The target is a polyhydroxyalkanoic acid system protein from Spongiibacteraceae.

Target sequence: MANIQITHDYTMPADELKAKIDELAAEMAGRYQLQCTWSADNCMKFQRSGASGEIRINDGHLALSLKLGMMLGAFKSTIEKDMKKFLIDTIR

Starting antibody Fv, with VH and VL each numbered sequentially: VH: QVQLLQSGAELVRPGASVTLSCKASGYTFTDYIYHWVKQTPVRGLDWIGAFLPLLDLAASNQKVKGRAILTADKSSSTAYMELRSLTSEDSAVYYCTRSASYDYMDVWGTGTTVTVSS VL: DVLMTQTPLSLPVSLGGQASISCRSSQSLLDSDGDNYLEWYLQKPGQSPKLLIYKASNRFSGVPDRFSGSGSGTDFTLKISRVETEDLGVYYCFQNMHVPWTFGGGTKLEIK

Co-folded model of the target and the binder:
Amino acid sequence: MANIQITHDYTMPADELKAKIDELAAEMAGRYQLQCTWSADNCMKFQRSGASGEIRINDGHLALSLKLGMMLGAFKSTIEKDMKKFLIDTIR
Amino acid sequence: QVQLLQSGAELVRPGASVTLSCKASGYTFTDYIYHWVKQTPVRGLDWIGAFLPLLDLAASNQKVKGRAILTADKSSSTAYMELRSLTSEDSAVYYCTRSASYDYMDVWGTGTTVTVSS
Amino acid sequence: DVLMTQTPLSLPVSLGGQASISCRSSQSLLDSDGDNYLEWYLQKPGQSPKLLIYKASNRFSGVPDRFSGSGSGTDFTLKISRVETEDLGVYYCFQNMHVPWTFGGGTKLEIK
């Protein structure tokens, strides 16, 4: 099992942050074909065959985690770089 | 019938490039990851890398980084590996094989023999 | 890179006998869910490799129950009971826990 764990800081108000997370989710859905769903005010879950994860909001910090299935682990490095770039480009 | 058909044997000179093909049939091409595995008598089996056409993702073994380029053509259901700057150490049988993202390499091609000689 | 060491390199057996092949990894192949990411492959003469065992101990579809895998962490074993001529070839262990994924050096099973 391959895990990606990324923390990312933000400085915007909560309502603006949730809108930005929706934008991020749309990019992730397009790029990785993930189904993204808010499971709580502070947690968005994402899922596809062979991968699952979440973005959790922790007062000024985002924690992104992604669990990759056995063979998707081959691409862990590439996926992690892409996820970091999505966060940087979308959420300031 | 599920199968992977590999291109025929290649005889090439040092310094040249070669492109090997692996055509899938009998299933939905984009549901799978395509792996390339090198075999020599001395080293046995070496995993070279993998490509996932659905997401356009590539990964390769650091030992071949920069010389092995993995791609695919969805319209022809074919995976490709280009090997550049060939040396005699690249003389080998090269297999393609598939896996789903959550399982194992269940179907293998018949292999392509590459011979690099002056 | 994770080094996979197989012993023996060559294993002569009698038909109907038993074979035991060892594979050791330089790093643990055990994940947090309790699965060992270790596979066994057989390559018969003139053929492509074929999967026998995945996650250390699970037989792939169609593999006879005289093949059994065991072990955990860094130490794994493939056992073959009642060896038949169709079992001859080279056996490889393979790890897909740590990228780059690596194979063992192979064990040639042959008749005495």

All binding effects and structures described here are computational predictions, not laboratory measurements.

## Step 1

VH L55Y, VH S99W and VL W101M together score far below the starting design. Originally, VH L55 lies against target Y32 and Q33, VH S99 against target M71, and VL W101 against target M71 and A74. The variant cannot be placed reliably, so crowding around target M71 is only a guess.

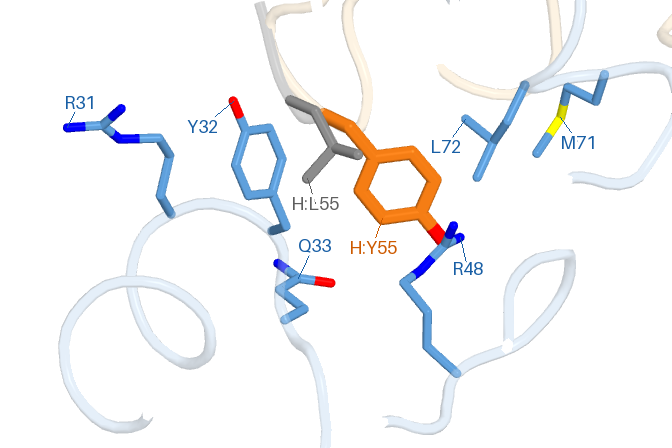
VH L55Y near target R31, Y32 and Q33, with the old side chain gray, the new one orange and target residues blue. Here and below, any dashes link polar atoms that lie close in one sampled model; the description keeps to bonds found in a majority of the models.

## Step 2

VH S101V with VH Y102E outperforms the start in silico and becomes the incumbent. In CDR-H3, valine keeps the contact with target L72 but loses serine's backbone hydrogen bonds to target M71 and L72. Where tyrosine only grazes the target's S49–G50 loop, glutamate hydrogen-bonds to S49 and the G50 backbone. A flexible acceptor may suit that loop, though neither change is tested alone.

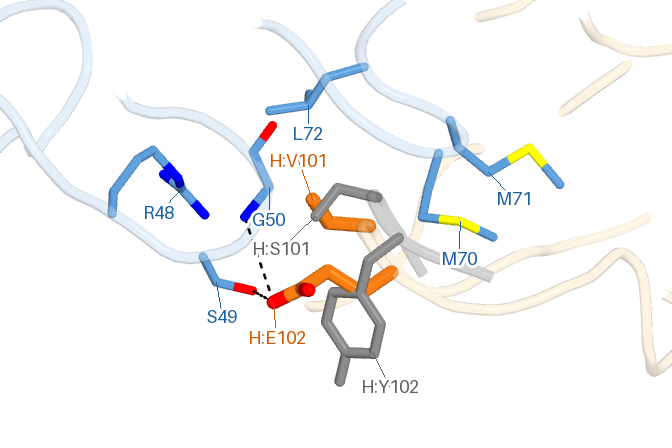
VH S101V and Y102E beside target S49, G50, M71 and L72.

## Step 3

VH L54M plus VH A100S scores level with the incumbent and is not kept. Methionine rests on target Q33 as leucine does, and serine, like alanine, only brushes target M71. A few contacts elsewhere disappear without evident cost.

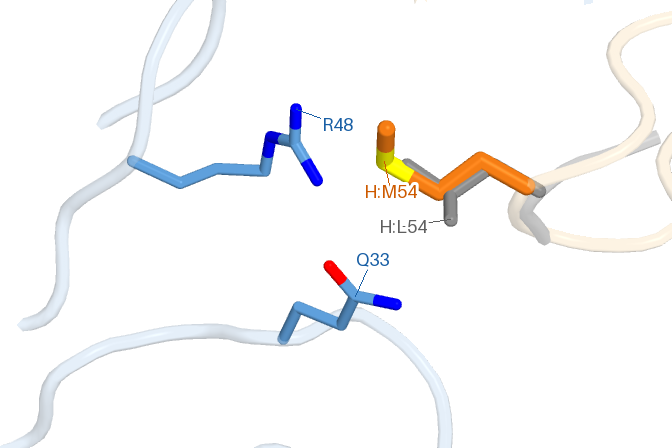
VH L54M near target Q33 and R48.

## Step 4

The pair VH A50Y and VL D33R is strongly disfavored by the calculation. VH A50 sits against target F75; tyrosine also reaches target M71, but the pose shifts, separating VH I33 from target F75 and VH W47 from target A74. Arginine meanwhile forfeits the salt bridge from VL D33 to target K67. Excess bulk, charge reversal or both could be responsible.

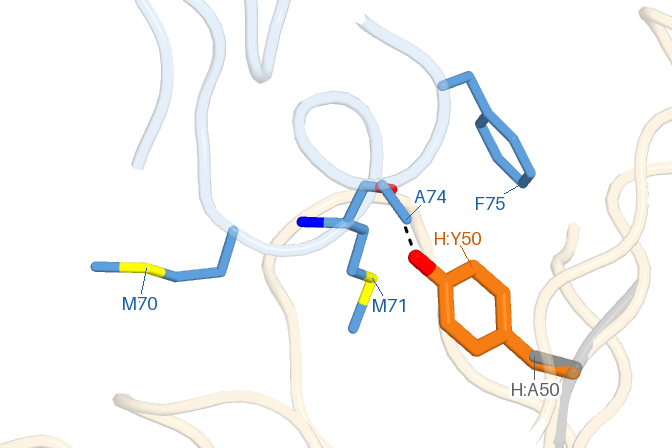
VH A50Y near target M71, A74 and F75, with the old binder laid onto the new pose.

## Step 5

VL D33F with VL N96Q is predicted to be very harmful. Phenylalanine cannot replace the salt bridge to target K67 and finds no stable partner, while glutamine stays at the interface's fringe. VH contacts with target M71, L72 and A74 also vanish, suggesting a disturbance beyond the changed sites.

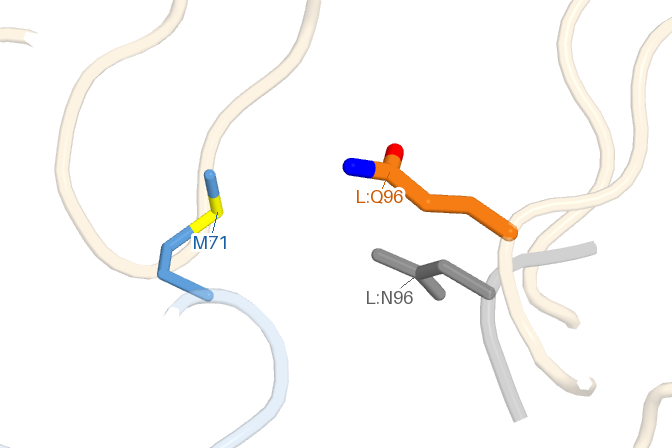
VL N96Q beside target M71.

## Step 6

VH L54A and VH D103E are predicted to be harmless, and the incumbent stays. Alanine gives up most of leucine's contact with target Q33, which suggests that contact contributes little. At VH 103, either acidic side chain merely skims target M70 and M71.

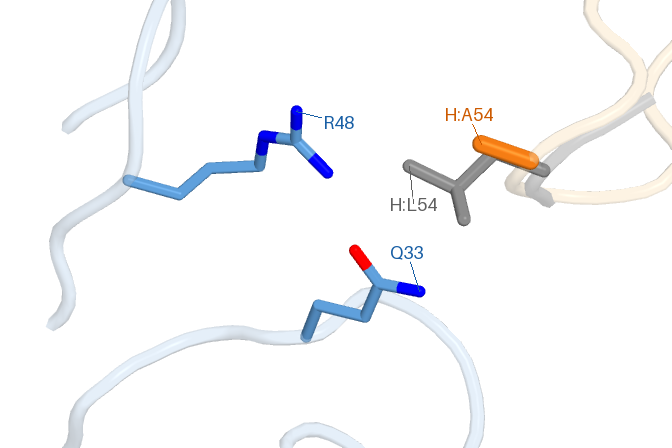
VH L54A near target Q33 and R48.

## Step 7

Combining VH L55Y, VH L57A and VL E39L underperforms badly in silico. Tyrosine reaches target L72 and I79 and trades a hydrogen bond with target R31 for one with the Y32 backbone. Alanine touches target F75 and T78 but loses leucine's contacts with Y32 and I79, and VL 39 loses its faint touch on target M71. The CDR-H2 leucines may simply fit this hydrophobic surface better, although the VL change could also matter.

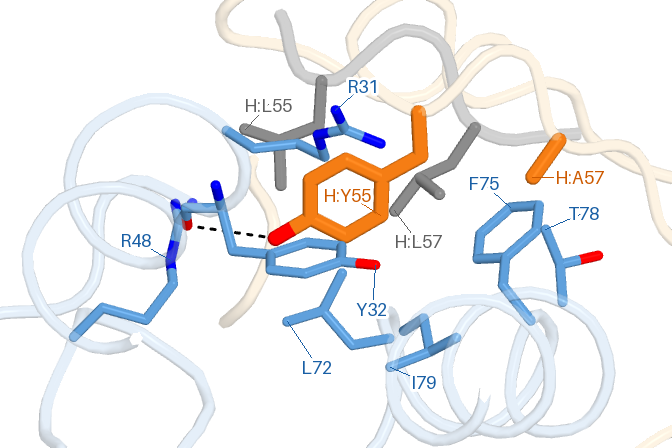
VH L55Y and L57A among target Y32, L72, F75 and I79.

## Step 8

With VH D56E and VL Y37F, the prediction hardly moves, and neither is adopted. VH 56 remains marginal to target R31. Phenylalanine lets go of target M1 but stays on M70, so the tyrosine hydroxyl looks dispensable here.

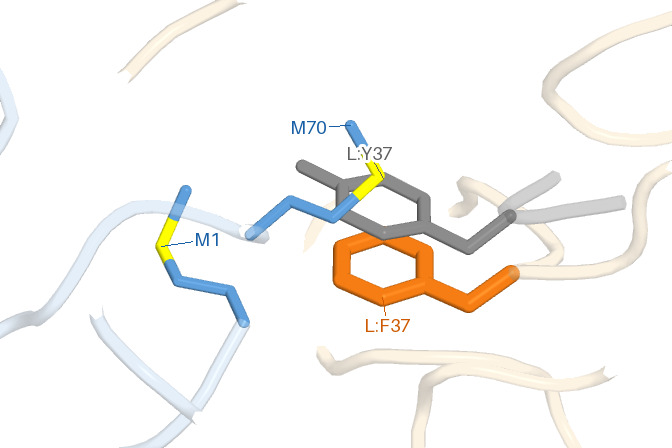
VL Y37F beside target M1 and M70.

## Step 9

VH L54A, VH D103E and VL N96P roughly tie with the incumbent, which stands. VH 54 swaps packing on target Q33 for a backbone hydrogen bond, VH 103 remains peripheral, and proline settles against target M70. Hydrogen bonds to target S49 and T78 are lost elsewhere, so gains and losses may cancel.

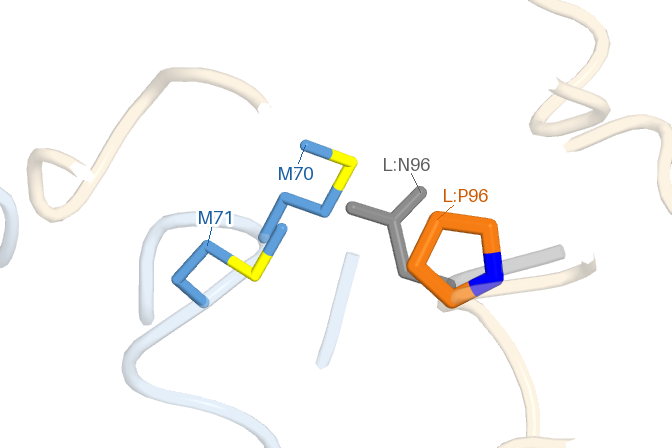
VL N96P near target M70 and M71.

## Step 10

The trio VH A100S, VH D103E and VH M105L is favored by the calculation and becomes the new incumbent. Leucine packs against target M71, which methionine scarcely reaches, while the other two positions stay peripheral. VH V101 regains backbone pairing with target L72, and VH I33 touches that residue again, though VH E102 loses target S49.

A snugger fit around target M71 and L72 is a plausible explanation. Only the leucine gains a direct contact, but no variant isolates its effect.

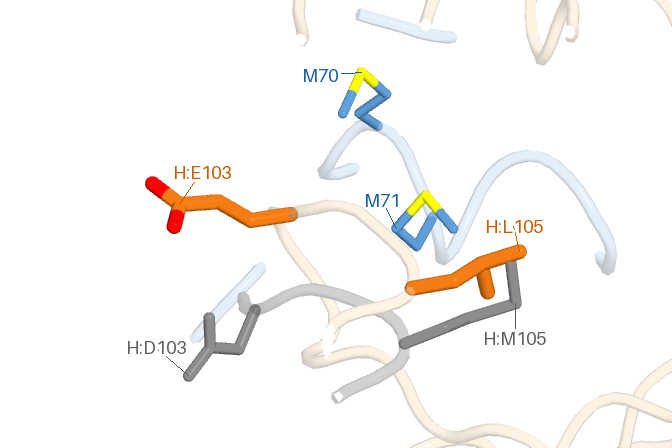
VH D103E and M105L beside target M70 and M71.

## Step 11

VH A50L with VH Y104F scores below the incumbent. Leucine adds target A74 to alanine's contact with F75, but VH I33 loses target L72 and F75, and VH W47 loses target A74. VH 104 makes little contact with either ring. As in step 4, a larger residue at VH 50 seems to displace its neighbors.

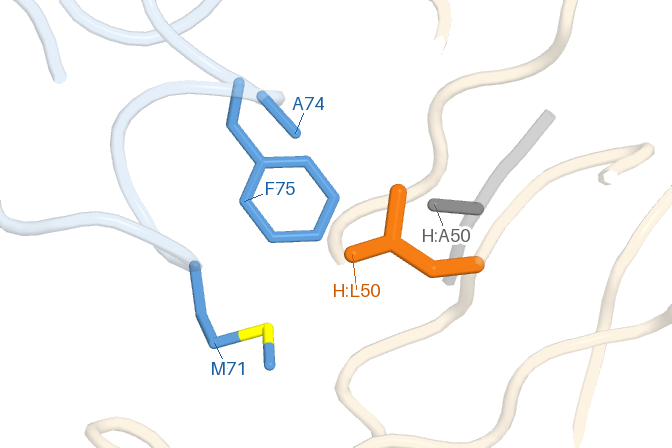
VH A50L near target M71, A74 and F75.

## Step 12

Together, VH L55E, VH L57Y and VH V101L fall far below the incumbent in silico. Glutamate hydrogen-bonds to target Y32 but loses R31 and Q33. Tyrosine bonds to target D82 while leaving Y32, and leucine drops valine's contact with target G50 and its backbone bond to M71. The new polar bonds apparently do not make up for the original fit.

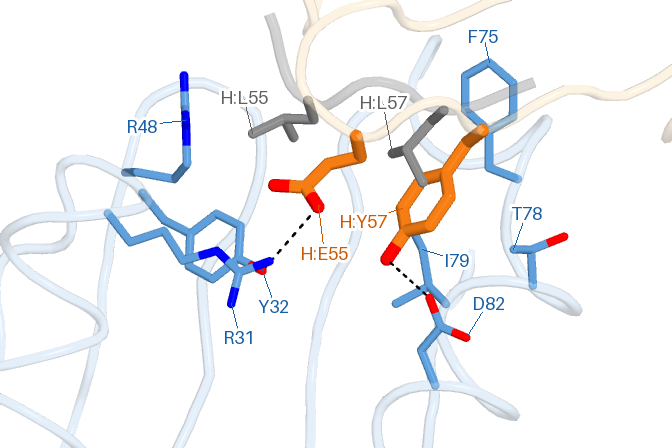
VH L57Y and L55E among target Y32, F75, I79 and D82.

## Step 13

VH I33F, VH D56Y and VH S99E are heavily disfavored by the calculation. In the incumbent, VH I33 spans target M71, L72 and F75, VH S99 meets target M71, and VH D56 grazes target R31. No dependable pose emerges for the variant. Added bulk and charge beside a hydrophobic patch are suspects, but there are no contacts to check.

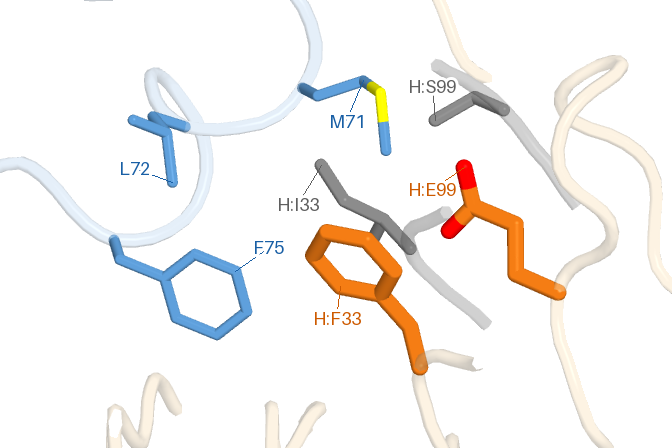
VH I33F and S99E near target M71, L72 and F75.

## Step 14

The set VH A58P, VH S100K and VL V99T is predicted to be severely harmful. Proline gains a backbone hydrogen bond to target T78, lysine hardly engages target M71, and polar threonine loosens valine's packing on target A74. Target L72 also loses its contact with VH I33 and its backbone bond to VH V101, which may contribute.

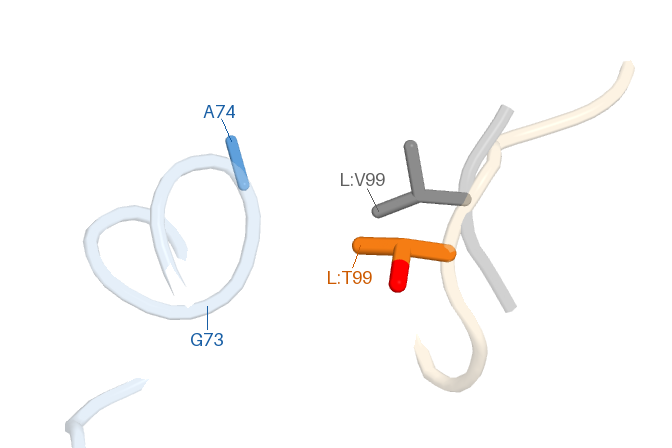
VL V99T beside target G73 and A74.

## Step 15

VH L54I with VH D56P is neutral in silico, leaving the incumbent in place. Isoleucine replaces packing on target Q33 with a backbone hydrogen bond, and proline turns a glancing contact with target R31 into another. Both positions appear tolerant.

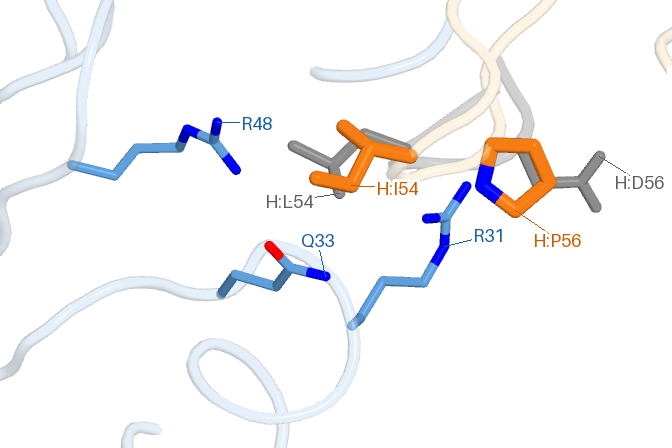
VH L54I and D56P near target R31 and Q33.

## Final design and target preferences

The best design comes from step 10. It carries VH A100S, S101V, Y102E, D103E and M105L, and scores far above the start, with a confidently predicted interface.

Final sequence: VH: QVQLLQSGAELVRPGASVTLSCKASGYTFTDYIYHWVKQTPVRGLDWIGAFLPLLDLAASNQKVKGRAILTADKSSSTAYMELRSLTSEDSAVYYCTRSSVEEYLDVWGTGTTVTVSS VL: DVLMTQTPLSLPVSLGGQASISCRSSQSLLDSDGDNYLEWYLQKPGQSPKLLIYKASNRFSGVPDRFSGSGSGTDFTLKISRVETEDLGVYYCFQNMHVPWTFGGGTKLEIK

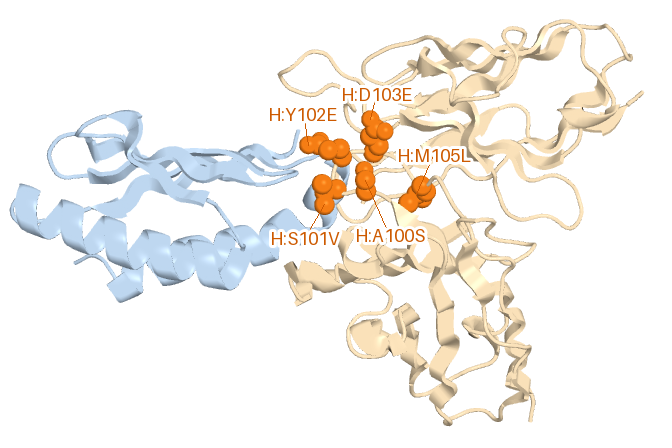
The whole final complex, with the target pale blue, the binder pale orange and side chains that differ from the start as orange spheres.

The predictions favor a close, largely hydrophobic fit around the target's helical M70, M71, L72, A74 and F75. Aliphatic VH I33, L52, V101 and L105 and VL V99 supply it, alongside aromatic VH W47, VL Y37 and VL W101. VH L55 and L57 extend the surface to target Y32, and VH V101 adds backbone pairing with target M71 and L72. Small residues are preferred at VH 50 and probably VH 99, whereas VH 54 accepts several nonpolar side chains.

Because changes come in groups, individual cautions are tentative. The predictions argue against bulk at VH 33, 50 or 99, replacing the leucines at VH 55 and 57, lysine at VH 100, and polarity at VL 99. Keeping VL D33 also looks prudent, although its salt bridge is absent from the final model. Above all, they disfavor gaining a hydrogen bond at the expense of the central packing.